Nanobody substitutions against ribosomal protein uL29

The target is large ribosomal subunit protein uL29 from Candidatus Uhrbacteria: MDANTLRTKSREILAQDLKEAQARLKELRFKLSSNQLKDVRELRELKRGIARINTILAQTSKDEAGTSV

The starting nanobody, numbered sequentially along its chain: QVQLVETGGGLVQAGGSLRLSCATSGFLSSAPSVGWYRQAPGKERELVASIYGLGLTIYADSVKGRFTISRDNAKNTISLEMNSLKPDDTAVYYCNIRLRSNPGQDNWGQGTQVTVSS

Predicted starting complex, target first:
Amino acid sequence: MDANTLRTKSREILAQDLKEAQARLKELRFKLSSNQLKDVRELRELKRGIARINTILAQTSKDEAGTSV
Amino acid sequence: QVQLVETGGGLVQAGGSLRLSCATSGFLSSAPSVGWYRQAPGKERELVASIYGLGLTIYADSVKGRFTISRDNAKNTISLEMNSLKPDDTAVYYCNIRLRSNPGQDNWGQGTQVTVSS
């Protein structure tokens, strides 16, 4: 049920989710570079979530992504 | 300013379940991210679960398949359903909310203790 709802509404919703996740990733990377991030597991899990969204988005725009040599 | 209050912690035997709740003073529907974190004595605070935007859920590997994060924007509540609890889950659990009005600023509750006995 949730997966079907996401597919039918989903590019705009996924793009918003991606935007929010990427903003947090930038913050965590800044904290890491300034030695303020003591547990990097959040960074790892967030990267994995972003990759999942990007995979879903690439599948919906695969015609555009297939132009490389 | 948003205030966060965690409830639902307690003592439970291994294999048991708890459901944590985080009541917010408002603004949950406009929050770009919400989450649950935990801190055991002598350890750093670590991610347990987060929701970004409208539906991206992230879980720590150690809790995947056992814990479920949710939010109810109408009730201004963030929840964590915890099943198959293990002694290693013993920690103070904190809810967290970030708001667009204060980007980069985390808002934390006071925490609720979860203790899992073997």

All structures and binding outcomes here are computed predictions, not measurements.

Mutant 1. Y52N+L54F changes the binder's CDR2. Tyr52 packs against the target's Glu20, Ala21, Arg24 and Leu46 and hydrogen-bonds to Glu42, while Leu54 touches Ile13 and bonds through its backbone to Asp17. Under these substitutions, the predicted interface becomes weaker. No reliable pose emerges, and the two effects cannot be separated.

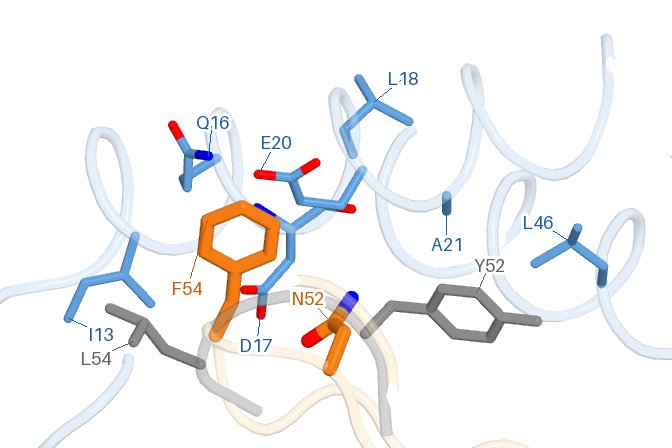
Y52N+L54F overlaid on the parent's pose near target Ile13, Asp17 and Leu46, with old side chains gray, new ones orange and target residues blue. The close-ups each come from a single predicted structure, whose polar contacts are dashed; the text counts only contacts that most of the models share.

Mutant 2. L54Y+L56K replaces Leu54, on the target's Ile13, and Leu56, which lies against Asp17, Gly49 and Ile53. Carrying both, the binder is predicted to interact more weakly than the parent. Its placement is uncertain, but a ring and a charge may suit this largely aliphatic patch poorly.

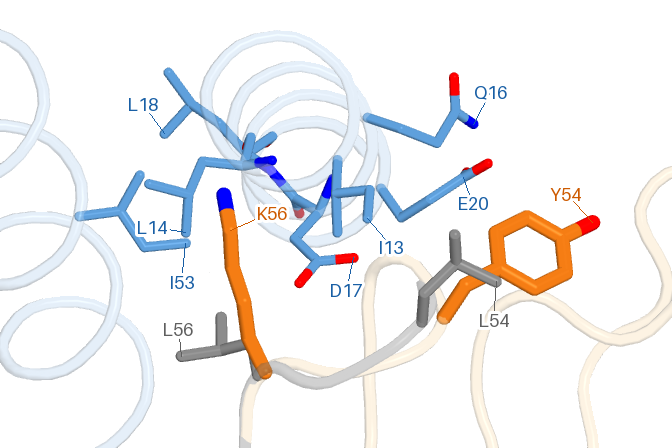
L54Y+L56K overlaid on the parent's pose near target Ile13, Asp17 and Ile53.

Mutant 3. L54F alone changes the leucine beside the target's Ile13 and Asp17. Should it be made, recognition is expected to deteriorate. There is no dependable pose, though the ring is plausibly too bulky here, which could also account for mutant 1.

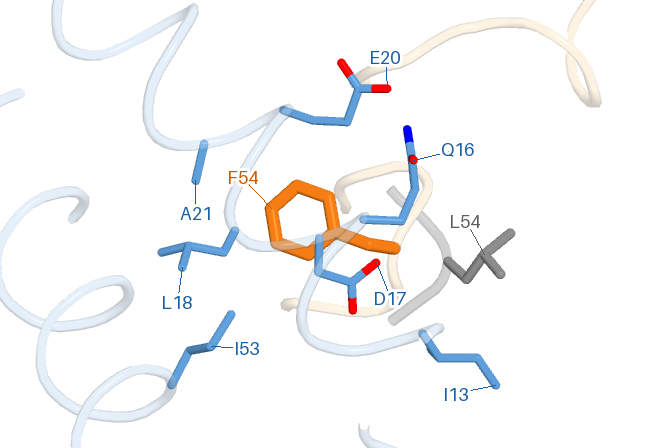
L54F overlaid on the parent's pose near target Ile13 and Asp17.

Mutant 4. Y59R+R98K alters Tyr59, which grazes the target's Glu45, and CDR3 Arg98, which salt-bridges Glu27 and rests against the like-charged Arg24. The modelled interface weakens. With the pose unresolved, contacts offer no explanation.

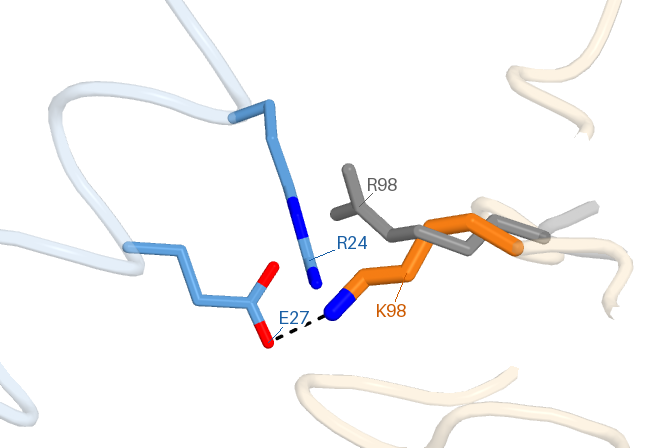
R98K beside target Arg24 and Glu27.

Mutant 5. L56R+Y59F replaces the leucine on the target's Asp17, Gly49 and Ile53 and the tyrosine skirting Glu45. This binder's predicted interaction falls below the parent's. No pose is convincing, but as in mutant 2, a long cation at 56 may fit badly near Ile53 and the target's arginines.

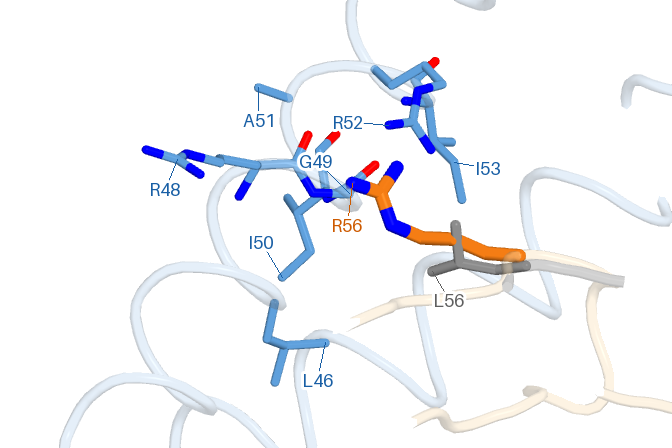
L56R overlaid on the parent's pose near target Gly49, Arg52 and Ile53.

Mutant 6. G55R+L56V changes Gly55 and Leu56, both backbone-bonded to the target's Asp17, with the leucine also packing on Asp17, Gly49 and Ile53. Recognition is predicted to continue about unaltered, so the parent stays. Both backbone bonds survive, Arg55 reaches Ser10 and Ile13, and Val56 loses Gly49. The binder's Asp106 also loses its close approach to the like-charged Glu27. Gains and losses may cancel.

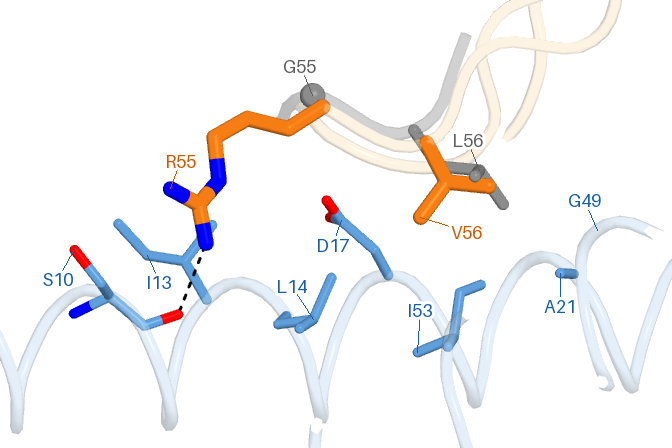
G55R+L56V among target Ser10, Ile13, Asp17 and Ile53.

Mutant 7. Y59E+R98L replaces Tyr59, at the edge of the target's Glu45, and Arg98, on Arg24 and Glu27. Under this pair, the computed interface is weaker. The binder has no settled placement. Leucine cannot keep the Glu27 salt bridge and Glu59 may repel Glu45, so either could contribute.

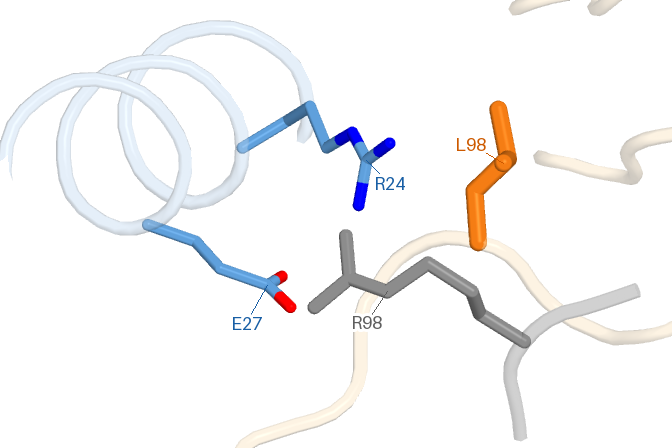
R98L beside target Arg24 and Glu27.

Mutant 8. Y52K+L54D puts charges in place of Tyr52, which spans the target's Glu20, Ala21, Arg24, Glu42 and Leu46, and Leu54, on Ile13. The binder is expected to hold the target less well than the parent does. No trustworthy pose results, but burying charges against nonpolar surface is probably costly.

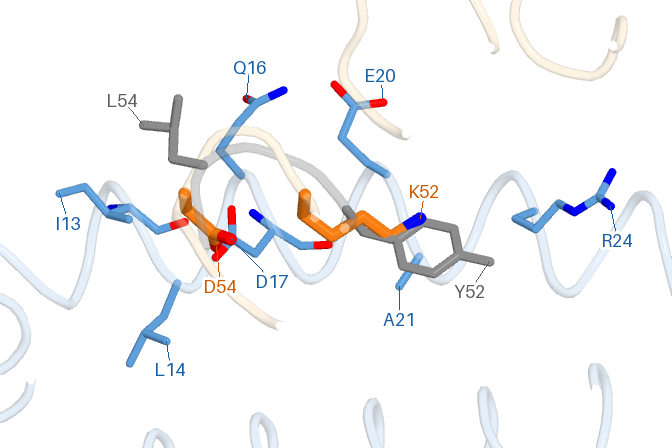
Y52K+L54D overlaid on the parent's pose near target Ile13, Asp17 and Arg24.

Mutant 9. L54V+G55S changes Leu54, on the target's Ile13, and Gly55, both backbone-bonded to Asp17. Should both be made, predicted recognition improves, and this mutant becomes the parent. Val54 keeps the Ile13 contact, both backbone bonds persist, and Ser55 adds a side-chain hydrogen bond to Asp17. That bond is a plausible source of the gain, although neither substitution is tested alone.

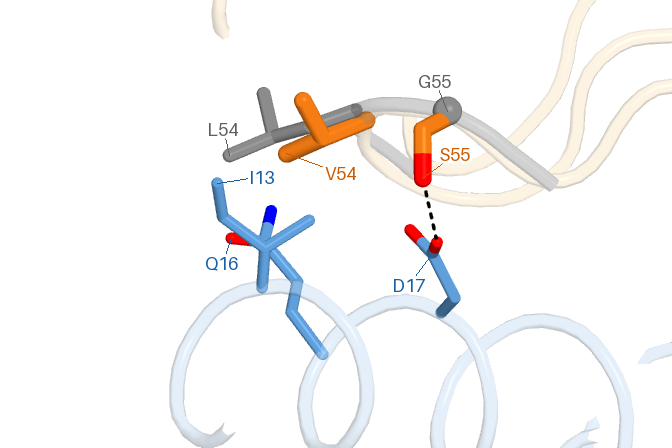
L54V+G55S beside target Ile13, Gln16 and Asp17.

Mutant 10. V54G+I58F replaces Val54, on the target's Ile13, and Ile58, which packs against Glu45 and Leu46. The predicted interface becomes much weaker. Although the pose is uncertain, glycine leaves no side chain to cover Ile13, and phenylalanine may crowd the helix carrying Leu46.

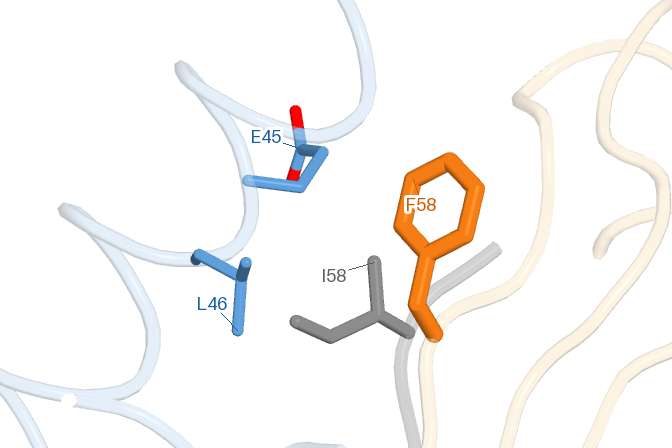
I58F beside target Glu45 and Leu46.

Mutant 11. Y52N alone changes the tyrosine that, in this parent, packs on the target's Ala21, Arg24 and Leu46 and bonds to Glu42. Carrying it, the binder has a far weaker modelled interaction than the parent. No reliable pose forms, probably because a small amide cannot replace the ring's broad packing surface.

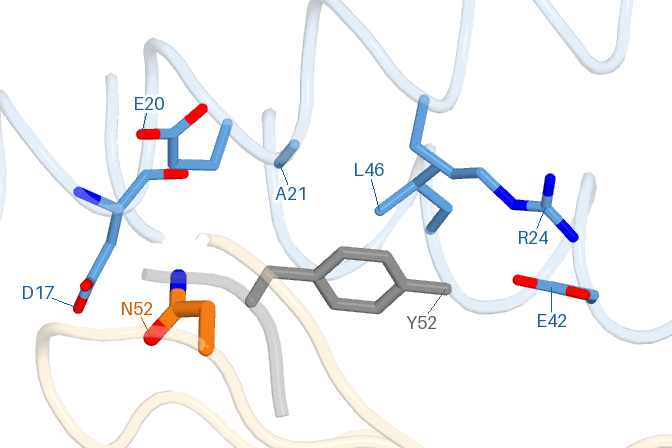
Y52N overlaid on the parent's pose near target Ala21, Arg24, Glu42 and Leu46.

Mutant 12. S55A+D106G replaces Ser55, bonded to the target's Asp17, and CDR3 Asp106, which salt-bridges Arg24 and Lys31 while lying close to Glu27. Recognition is expected to decline. Ala55 keeps only the backbone bond, and Gly106 makes no lasting contact. Either polar loss could be responsible.

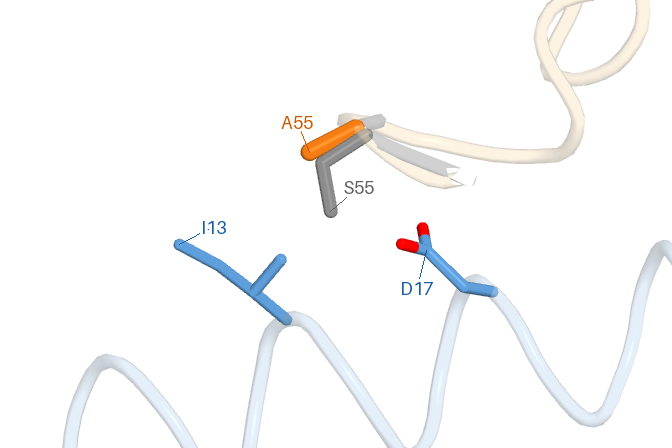
S55A beside target Ile13 and Asp17.

Mutant 13. Y59W+D106V changes Tyr59, brushing the target's Glu45, and Asp106, paired with Arg24 and Lys31. Under these substitutions, the computed interface weakens. Trp59 still only brushes Glu45, whereas Val106 has no stable partner, making the lost salt bridges the likelier cause.

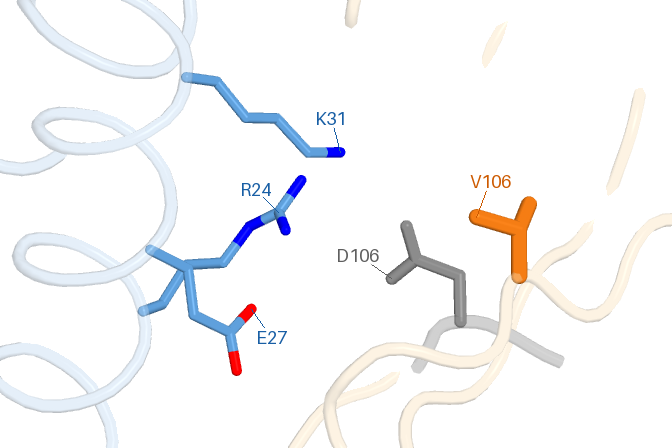
D106V near target Arg24, Glu27 and Lys31.

Mutant 14. Y52W enlarges the ring that meets the target's Ala21, Arg24, Leu46 and Glu42. The predicted interaction is far weaker than the parent's. No dependable pose is found. Together with Y52N, this suggests a site that needs filling but has little room to spare.

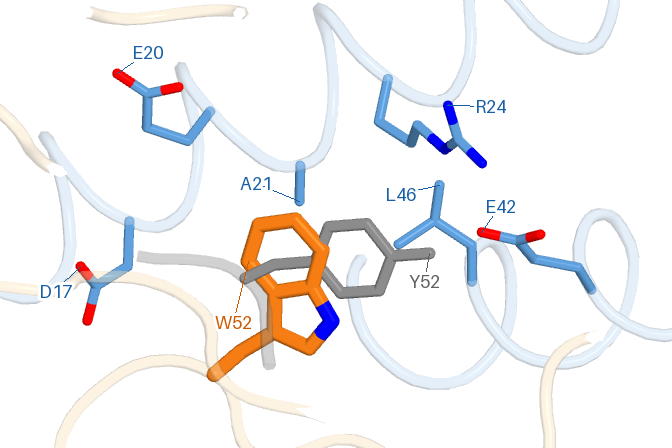
Y52W among target Ala21, Arg24, Glu42 and Leu46.

Mutant 15. G53V+G104R adds side chains at Gly53, which lightly touches the target's Gln16, Asp17 and Glu20, and Gly104, which grazes Glu27. Should both be made, recognition is predicted to deteriorate sharply. The pose is unresolved. Valine might crowd the helix or distort CDR2, but Arg104 cannot be ruled out.

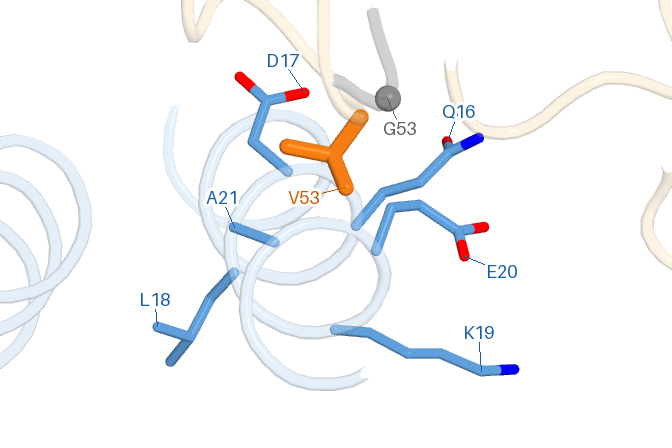
G53V overlaid on the parent's pose near target Gln16, Asp17 and Glu20.

Mutant 16. Y52R+S55L replaces Tyr52, on the target's Ala21, Arg24, Leu46 and Glu42, and Ser55, bonded to Asp17. The modelled interface becomes weaker. Placement is doubtful, but Arg52 in the binder may repel the target's Arg24, and leucine lacks the serine's hydroxyl.

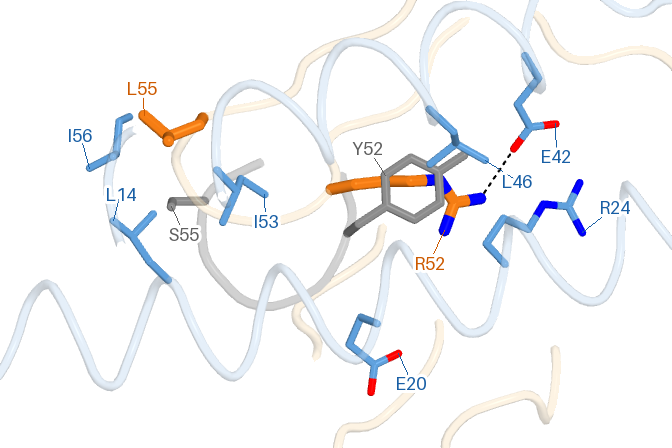
Y52R+S55L near target Glu20, Arg24, Glu42 and Leu46.

Mutant 17. P32S changes the CDR1 proline resting on the target's Glu20. Carrying it, the binder is predicted to interact more strongly than the parent, which it replaces. Ser32 hydrogen-bonds to Glu20, while the binder's Arg100 goes from a salt bridge with that glutamate to packing against it. A hydrogen-bond donor probably suits the carboxylate better than proline does.

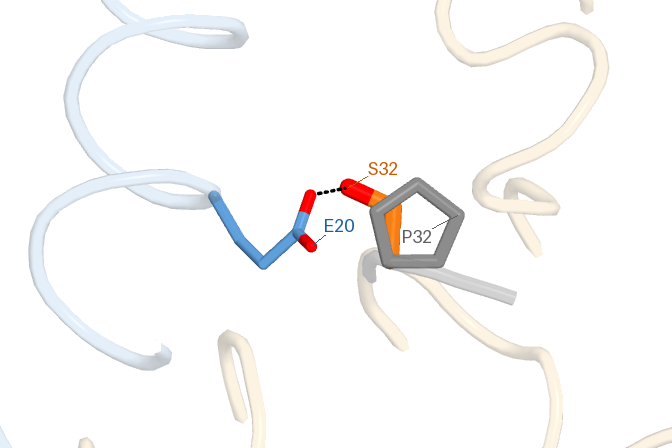
P32S beside target Glu20.

Mutant 18. Y52F+G104D changes Tyr52, packed on the target's Ala21, Arg24 and Leu46 and bonded to Glu42, and Gly104, just touching Glu27. Predicted recognition improves, and both are kept. Phe52 gives up the Glu42 bond but keeps the packing and adds Glu20, suggesting that the ring matters more than the hydroxyl. Asp104 packs against Glu27 despite their like charges. The binder's Leu47 and Thr57 gain backbone hydrogen bonds with the target's Asp39 and Arg52, respectively. A slightly different seating may explain the gain, which cannot be assigned to either substitution.

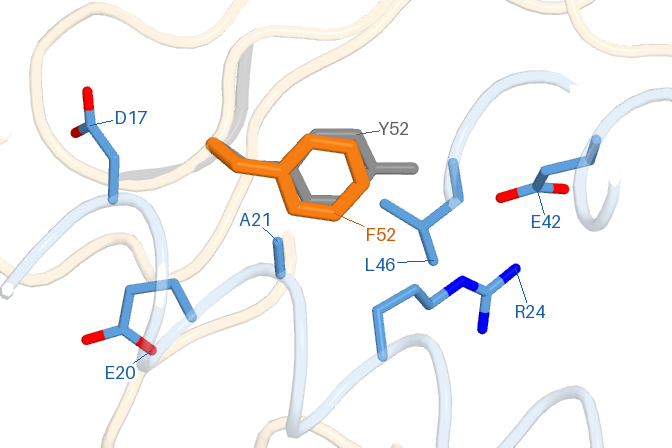
Y52F among target Glu20, Ala21, Arg24, Glu42 and Leu46.

The best design carries P32S+Y52F+L54V+G55S+G104D and is predicted, with a confidently modelled interface, to bind far better than the start: QVQLVETGGGLVQAGGSLRLSCATSGFLSSASSVGWYRQAPGKERELVASIFGVSLTIYADSVKGRFTISRDNAKNTISLEMNSLKPDDTAVYYCNIRLRSNPDQDNWGQGTQVTVSS

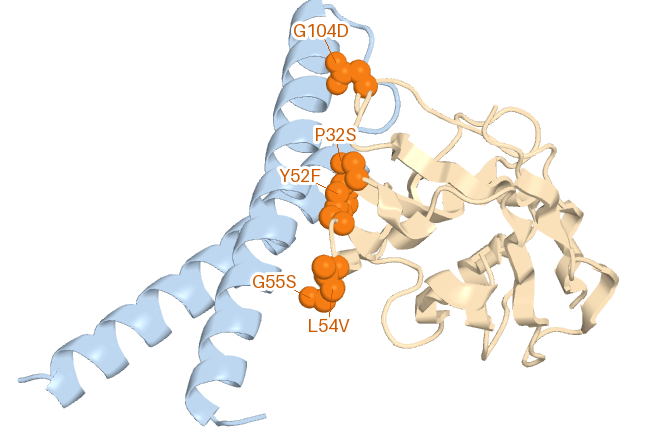
The final complex, with the target pale blue, the binder pale orange and side chains differing from the start as orange spheres.

The predictions favor an interface centered on CDR2. Binder position 52 wants a phenylalanine-sized ring against the target's Ala21, Arg24 and Leu46. Positions 54, 56 and 58 suit aliphatic side chains covering Ile13, Ile53 and Leu46, respectively. The backbone at 54 to 56 should stay bonded to Asp17, and serines at 55 and 32 provide favorable donors for Asp17 and Glu20.

Around this core, the modelled complex uses framework residues that were never varied. Binder Tyr37 bonds to target Glu42, Glu46 pairs with Arg41, Asp61 with Arg44 and Arg48, and Lys64 with Glu45. CDR3 is less certain: mutants changing Arg98 or Asp106 fare worse, but always carry another substitution, and neither residue retains its salt bridges in the final model.

The predictions argue most clearly against asparagine or tryptophan at 52 and phenylalanine at 54. On evidence from paired substitutions only, they also disfavor charges at 52, 54 and 56, glycine at 54, valine at 53 and phenylalanine at 58.